Nanobody mutations at the surface of a Sel1 repeat family protein

The target is a Sel1 repeat family protein from an Acidobacteriota bacterium: MRVGRTHLLFCALALLLISLSPARADLEAGKRAYDQGDYATALKELRPMAEQGDTQAQTLLGIMYNRGRGVPFDVGQAMKWYKAAADQGNAEAQCYLGAMYLKRDTAQGLKLLKLSAQQGDADAYLILGMAYMNLKEASQDVVQADMWLRLAAEQSVPLAATQRDKLESRMSRDQVAKAAALAAAWKPTAGAGSSAKKKD

The starting nanobody, numbered sequentially like the target, is: DVQLVESGGGLVQPGGSLRLSCAASESRKSFLVMAWYRQGPGEQRELVAVIFGNDYTNYADSVKGRFTISRDNAKNMVYLLMSNLRPEDTAVYYCNRDNEPPWGQGTQVTVSS

Predicted structure:
């Protein structure tokens, strides 16, 4: 009985402390506030969640710093929060961080974008296609560019079909055929909902 | 709701310069990619310049070396600096993420012939 009462008292005190705690941060409330332009509320809800490791909150906080919304504009902070989410495998953050790296460290940018693309993030397909269009490379780069633009266009990503058609108008038939084959062979390996069938 | 407000157009002589501005409200994804389009009289709307990430850019062949797209994330603005303008650059210029609605009113650029 004493152990039970002491245990019940600690449990009751813990429950009371939880009920008396400040209102808990709410990821969904933070996202709604951001969408409504209430950036003060968005920051209040998202920052504690981001600090606790929530990758969606980390990504959105990174966007807030990259846009100066609710916080002063700060690219360093934006990249820090995107990196925190990207290191945990968040595809959207990998895409944003990858895009930011393209001119700073092209190899790292492409790596991050490919990690995002491996999860089926179609925005990463578009950014990869556009990145390869801008590299100073031979016909190999136009084939890579077209492969990624084809994948993005299949997912109806904005801009993708227009960029694909423009690029293909400058490519040989052999180059287009190679890009189409690469796109057809592409299979996201995580989170995409489609996997190669396993054969023994 | 996305609102796109283009400005900075006008009448210029061949060889002149203009700087177009785009104020865009955005969804969470909207500043990953932004683009300028133009539509000449009786023509289809065409892509002119794209900016993605903070500073990676791509241009239509017809404007490469003459036009520069840039952005100021602190002001949430995207710009198109147009130099060495030609009569064939005459068009209404639009900013957007995609070649689909919503469109702003655009800004008219007229290069006298």
């Amino acid at each position: 009985m004493r152990v039970g009462r002491t245990h019940l008292l600690f449990c009751a005190l813990a429950l009371l402390l939880i009920s008396l705690s400040p209102a808990r941060a709410d990821l969904e409330a933070g996202k709604r506030a951001y969408d409504q332009g209430d950036y003060a509320t968005a920051l209040k809800e998202l920052r504690p969640m981001a600090e606790q490791g929530d990758t969606q909150a980390q990504t959105l906080l990174g966007i807030m710093y990259n846009r100066g919304r609710g916080v002063p504009f700060d690219v360093g902070q934006a990249m820090k929060w995107y990196k925190a989410a990207a290191d945990q495998g968040n595809a959207e953050a990998q895409c944003y961080l990858g895009a930011m790296y393209l001119k700073r460290d092209t190899a790292q940018g492409l790596k991050l974008l490919k990690l995002s693309a491996q999860q089926g993030d179609a925005d990463a397909y578009l950014i990869l296609g556009m990145a390869y269009m801008n590299l100073k490379e031979a016909s190999q780069d136009v084939v890579q560019a077209d492969m990624w633009l084809r994948l993005a266009a299949e997912q109806s990503v904005p801009l993708a079909a227009t960029q694909r058609d423009k690029l293909e108008s400058r490519m040989s038939r052999d180059q287009v055929a190679k890009a189409a084959a690469l796109a057809a062979a592409w299979k996201p390996t995580a989170g995409a909902g489609s996997s190669a069938k396993k054969k023994d | 709701d996305v609102q796109l407000v283009e400005s900075g157009g006008g009448l210029v002589q061949p060889g002149g310069s203009l700087r177009l501005s785009c104020a865009a409200s955005e969804s969470r994804k909207s500043f990953l990619v932004m683009a300028w389009y133009r539509q000449g009289p009786g023509e289809q709307r065409e892509l002119v310049a794209v900016i993605f990430g903070n500073d990676y850019t791509n241009y239509a062949d017809s404007v490469k070396g003459r036009f520069t797209i840039s952005r100021d994330n602190a002001k949430n603005m995207v710009y198109l600096l147009m130099s060495n303008l030609r009569p064939e650059d005459t068009a209404v210029y639009y900013c957007n993420r995609d070649n689909e609605p919503p469109w702003g009113q655009g800004t008219q650029v007229t290069v006298s012939s």

All the structures and binding effects described here are predicted by computation, and none is measured.

We begin with Y56F, in CDR2, and the modelled interaction gets stronger. The binder's Tyr56 lies against target Leu102, Lys103, Ala131 and Asn134, hydrogen bonding to the Ala131 backbone. Phenylalanine gives up that bond but adds target Met130 and Leu135, suggesting that nonpolar packing can make up for the hydroxyl. This mutant becomes the template, the design we build on.

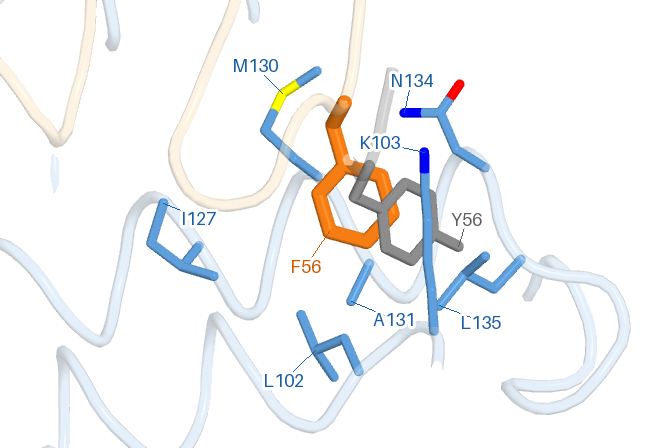
Y56F, with the old side chain gray, the new one orange and target residues blue, including Leu102, Lys103, Met130 and Leu135. The close-ups each come from a single predicted structure, whose polar contacts are dashed; the text goes by what most predictions agree on, which may be fewer bonds.

Next door, T57N leaves the modelled interaction essentially unchanged. The binder's threonine only grazes target Asn134, and asparagine finds no lasting partner, so little seems to be at stake. We keep the template.

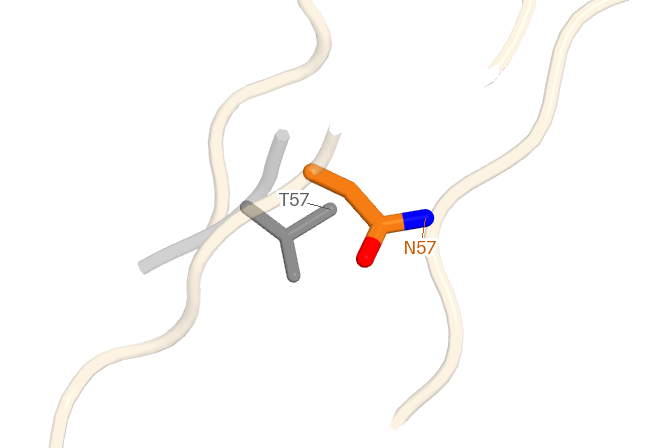
T57N, with no target residue near enough to draw.

With R97Y, in CDR3, the modelled interaction gets weaker. Both side chains brush target Pro158 and Leu159, but only arginine reaches target Asp200. Losing a positive charge near an acid may matter, although such faint contacts explain little. Arginine stays.

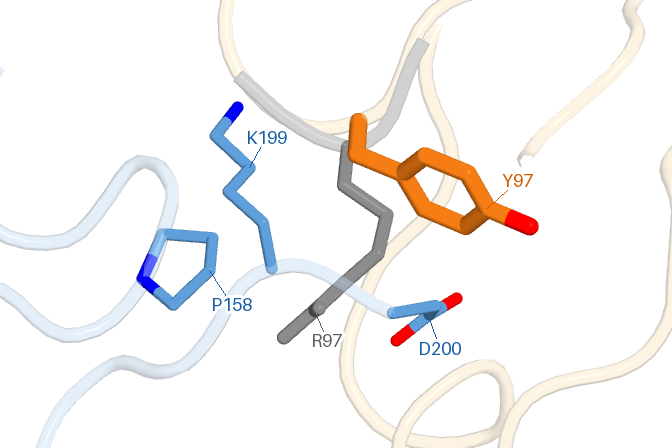
R97Y beside target Pro158, Lys199 and Asp200.

Now take F52W+F56W, which weakens the modelled interaction. The binder's Trp52 meets the same target residues as phenylalanine, Leu126, Met130 and Gln163, while Trp56 loses target Met130 and Asn134. The bigger rings may fit this helical surface poorly, but we cannot blame either alone. Neither is kept.

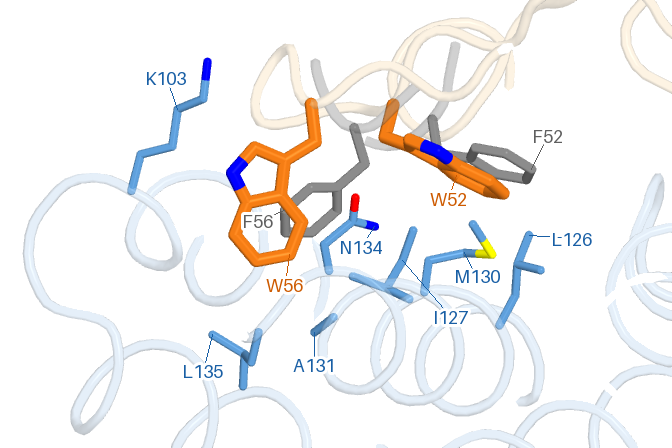
F52W+F56W with target Lys103, Leu126, Met130, Asn134 and Leu135.

In CDR1, F31S gives a weaker modelled interaction. The binder's phenylalanine lightly touches target Asn66, Arg67, Tyr96 and Ala99, whereas serine only skims Arg67. Even loose coverage by a large ring may be useful, and we retain Phe31.

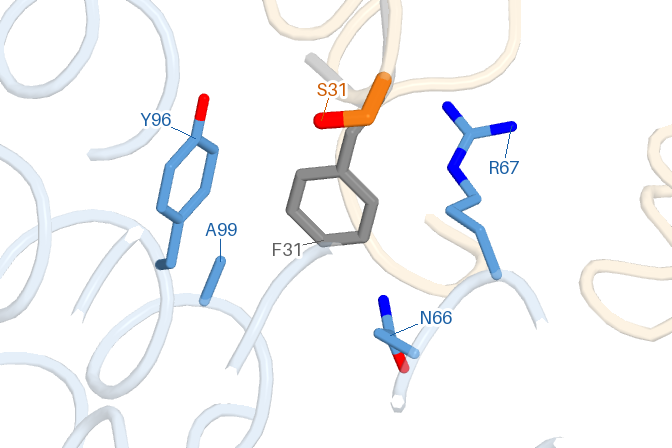
F31S near target Asn66, Arg67, Tyr96 and Ala99.

Back in CDR3 we try E100R, and the modelled interaction strengthens. The binder's glutamate has no stable partner. Arginine rests against target Pro158 and hydrogen bonds to the backbone of target Ser156, so its long chain and donor-rich tip plausibly give it a hold on this loop. It joins the template.

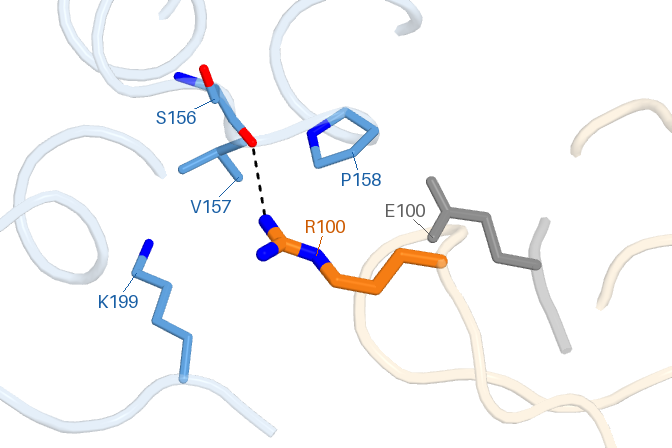
E100R alongside target Ser156, Val157, Pro158 and Lys199.

The neighboring mutation N99G makes the modelled interaction stronger. Asparagine sits at the fringe of target Pro158, Leu159 and Thr162, and glycine just brushes Pro158. Meanwhile, binder Asp98 gains packing on target Val157, though binder Arg100 loses its hydrogen bond. Glycine's backbone freedom may let CDR3 settle differently, and we carry it forward.

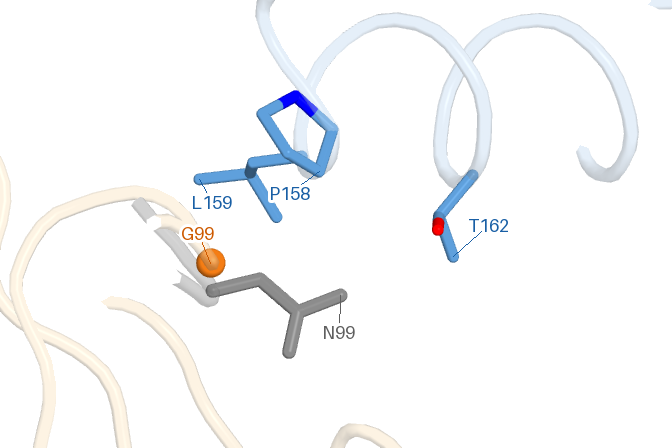
N99G near target Pro158, Leu159 and Thr162.

What about S30P, in CDR1? The modelled interaction holds steady. The binder's serine hydrogen bonds to target Arg67, while proline instead nestles against target Ile63 and Tyr96. A polar bond seems to be traded evenly for nonpolar contact, and the template stands.

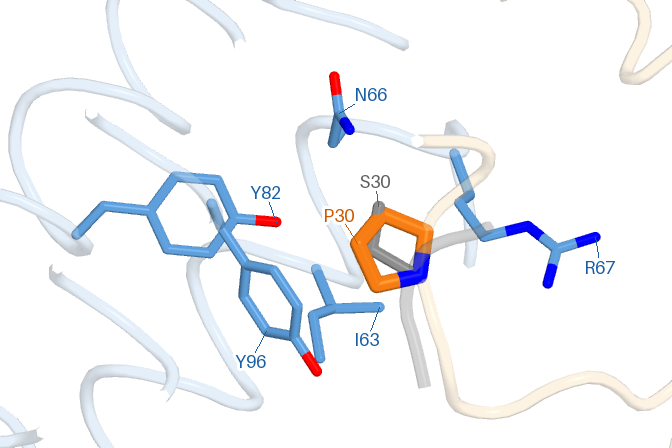
S30P among target Ile63, Asn66, Arg67, Tyr82 and Tyr96.

T57V makes no real difference to the modelled interaction. Valine has threonine's shape without its hydroxyl, and both merely graze target Asn134. As with asparagine, this side chain appears peripheral, so we leave Thr57 in the binder.

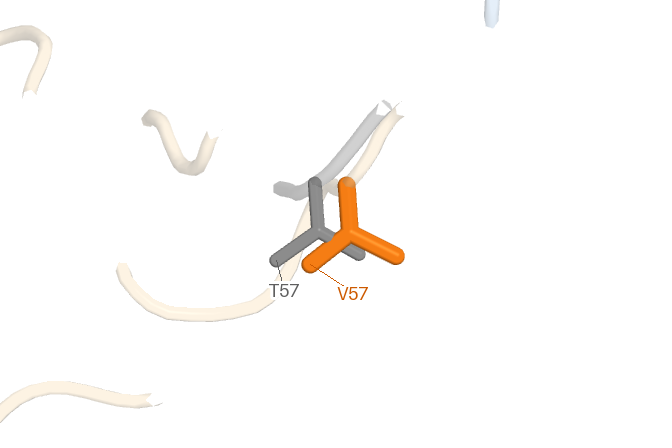
T57V, with no target residue within drawing distance.

With R100G, the modelled interaction gets much weaker. Arginine's packing on target Pro158 disappears, and glycine makes no lasting contact. The binder also loses the salt bridge from its Arg97 to target Asp123 and the packing of its Val50 on target Leu159. Arginine probably anchors CDR3, and consecutive glycines may leave the loop too flexible. We keep Arg100.

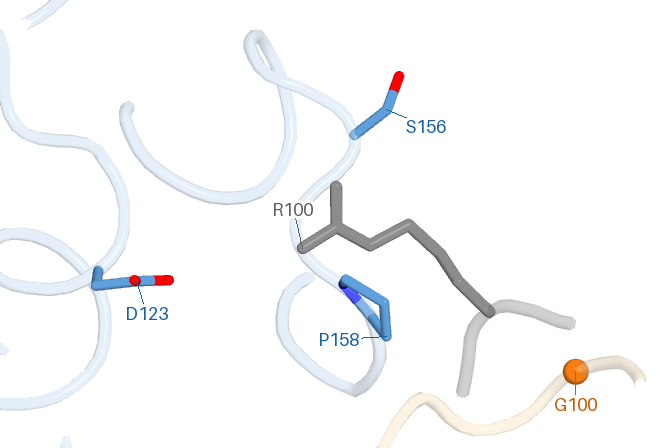
R100G with target Asp123, Ser156 and Pro158.

The pair N58K+D98M yields a weaker modelled interaction. The binder's Lys58 packs on target Met130, Met133 and Asn134, where asparagine makes only glancing contacts. Its Met98 removes a like-charge pairing with target Asp123, adds target Leu126 and preserves the backbone bond to target Leu159. These contacts look favorable and do not account for the result. Both mutations are dropped.

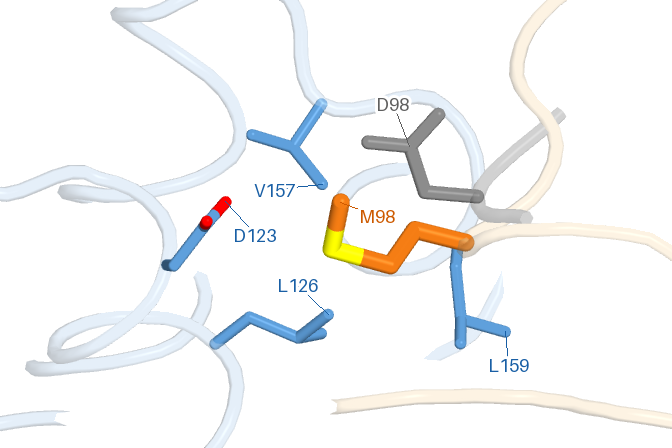
D98M beside target Asp123, Leu126, Val157 and Leu159.

For S30A+F56Y, the modelled interaction stays about level. The binder's Ala30 exchanges serine's bond to target Arg67 for contact with target Tyr96. Its Tyr56 still packs on target Leu102 and Lys103 and adds a hydrogen bond to the Leu102 backbone. Opposing effects could be hidden in a pair like this. The template is unchanged.

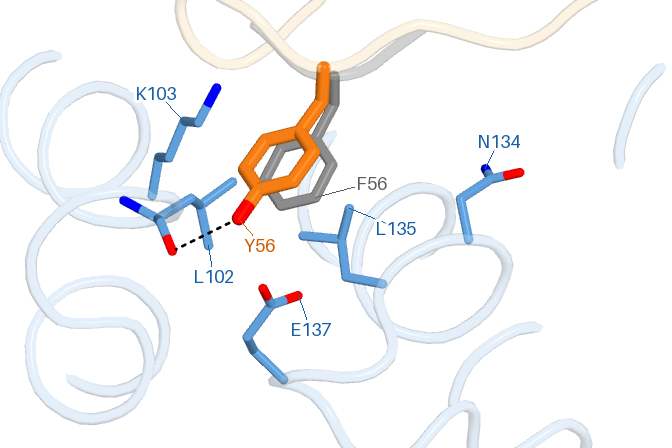
F56Y with target Leu102, Lys103, Asn134 and Leu135.

F56Y alone also leaves the modelled interaction much as it is. Tyrosine again bonds to the backbone of target Leu102, and it adds packing on target Leu135. Phenylalanine's earlier advantage therefore seems to depend on the rest of the binder, since either ring serves in this template. Phe56 remains.

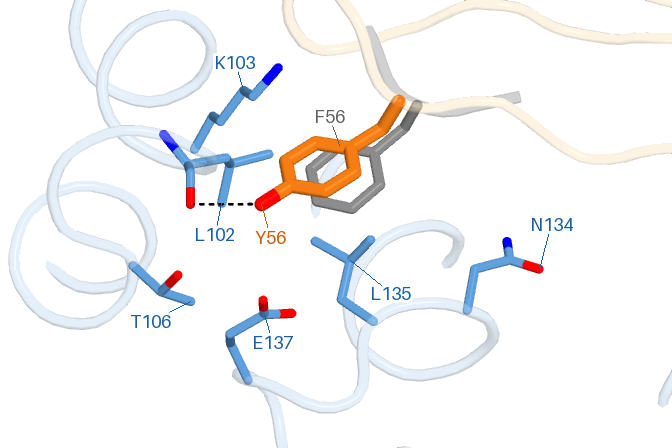
F56Y near target Leu102, Lys103, Thr106 and Leu135.

Then comes S30L+F52I, and the modelled interaction gets stronger. The binder's Leu30 gives up serine's bond to target Arg67, packs on target Ile63 and Tyr96, and hydrogen bonds to Tyr96 through its own backbone. The backbones of binder Ser27 and Lys29 now engage Arg67. At binder position 52, isoleucine keeps target Ile127 and Met130 but sheds Ala131 and Asn134. Leucine may fill its hydrophobic patch better than proline or alanine, or the smaller isoleucine may ease the fit; we cannot separate the two. Both enter the template.

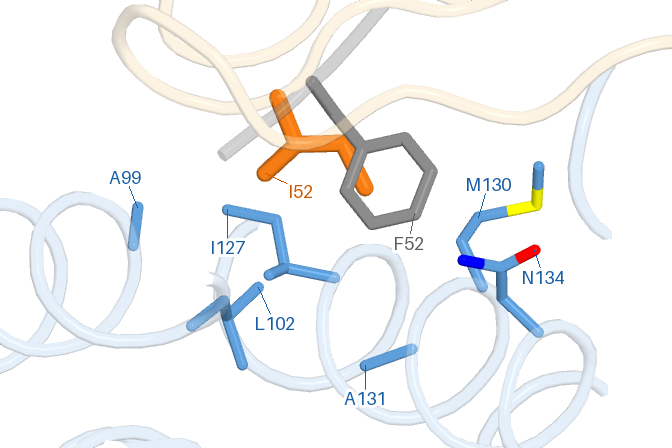
F52I among target Leu102, Ile127, Met130, Ala131 and Asn134.

R97K brings no appreciable change in the modelled interaction. The binder's arginine brushes target Leu159 and Lys199, and lysine only Leu159. Set beside the tyrosine mutant, this hints that positive charge matters more here than exact shape. We stay with arginine.

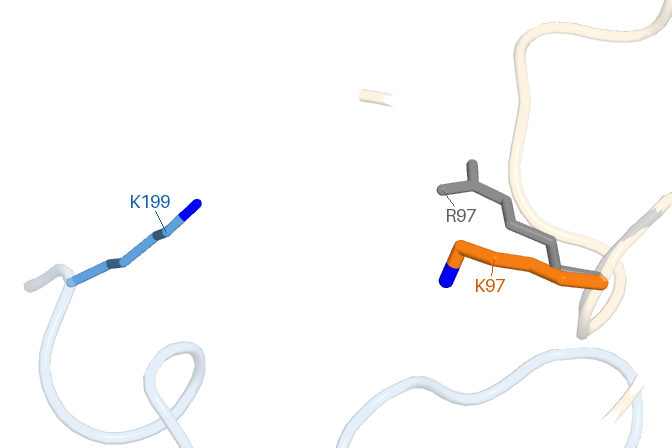
R97K next to target Lys199.

With E26Y, in CDR1, the modelled interaction is about the same. The binder's glutamate forms salt bridges with target Arg67 and Arg69 and a hydrogen bond with target Tyr34. Tyrosine simply packs on Arg67, while binder Leu30 and Asn76 gain contacts with that arginine, perhaps compensating. Glu26 is retained.

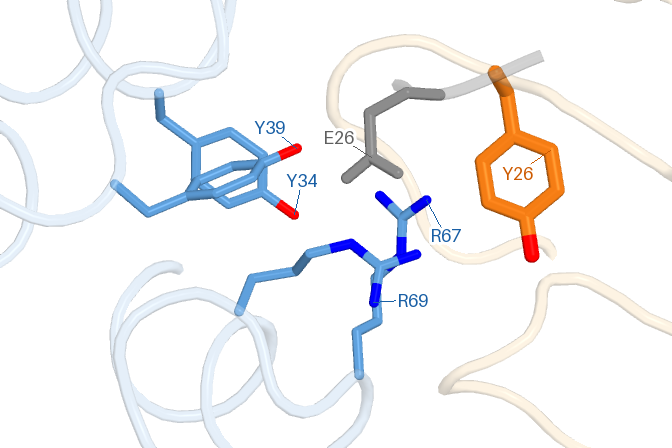
E26Y with target Tyr34, Tyr39, Arg67 and Arg69.

The best design thus carries S30L+F52I+Y56F+N99G+E100R. Its modelled interaction is much stronger than that of the starting nanobody, and its interface is predicted with confidence.

Here is its sequence: DVQLVESGGGLVQPGGSLRLSCAASESRKLFLVMAWYRQGPGEQRELVAVIIGNDFTNYADSVKGRFTISRDNAKNMVYLLMSNLRPEDTAVYYCNRDGRPPWGQGTQVTVSS

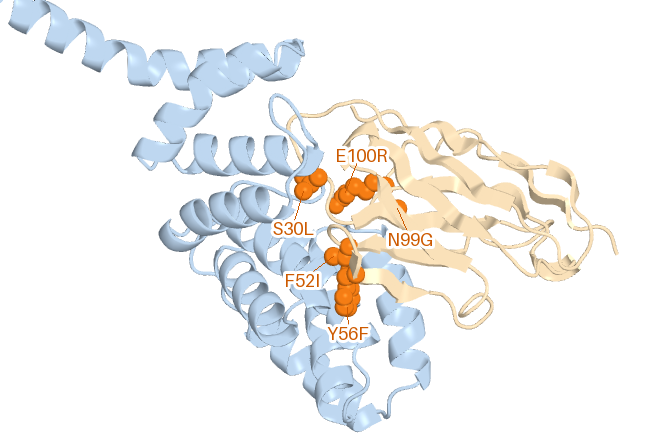
The final complex, with the target pale blue, the binder pale orange and the mutated side chains as orange spheres.

So what does this target want from a binder? Along its helices, the predictions favor moderately sized hydrophobic side chains. As a pair, they favor binder Leu30 against target Ile63 and Tyr96 and binder Ile52 against target Ile127 and Met130. At binder position 56, they favor phenylalanine, or tyrosine in a later template, against target Leu102 and Lys103. Binder Leu32 and Val33 extend this nonpolar surface, though neither is varied here.

In CDR3, the predictions favor arginine at binder position 100, lying on target Pro158, with glycine at 99 and a positive residue at 97. Binder Asp98 holds target Leu159 backbone to backbone. In CDR1, the binder's backbone engages target Arg67 and its Arg28 pairs with target Asp35, while position 26 accepts glutamate or tyrosine. Position 57, in CDR2, tolerates each substitution tried.

The predictions argue most strongly against replacing the binder's Arg100 with glycine. They also disfavor serine at 31, tyrosine at 97, tryptophans together at 52 and 56, and Lys58 combined with Met98, a pair whose added contacts come with weaker predicted binding.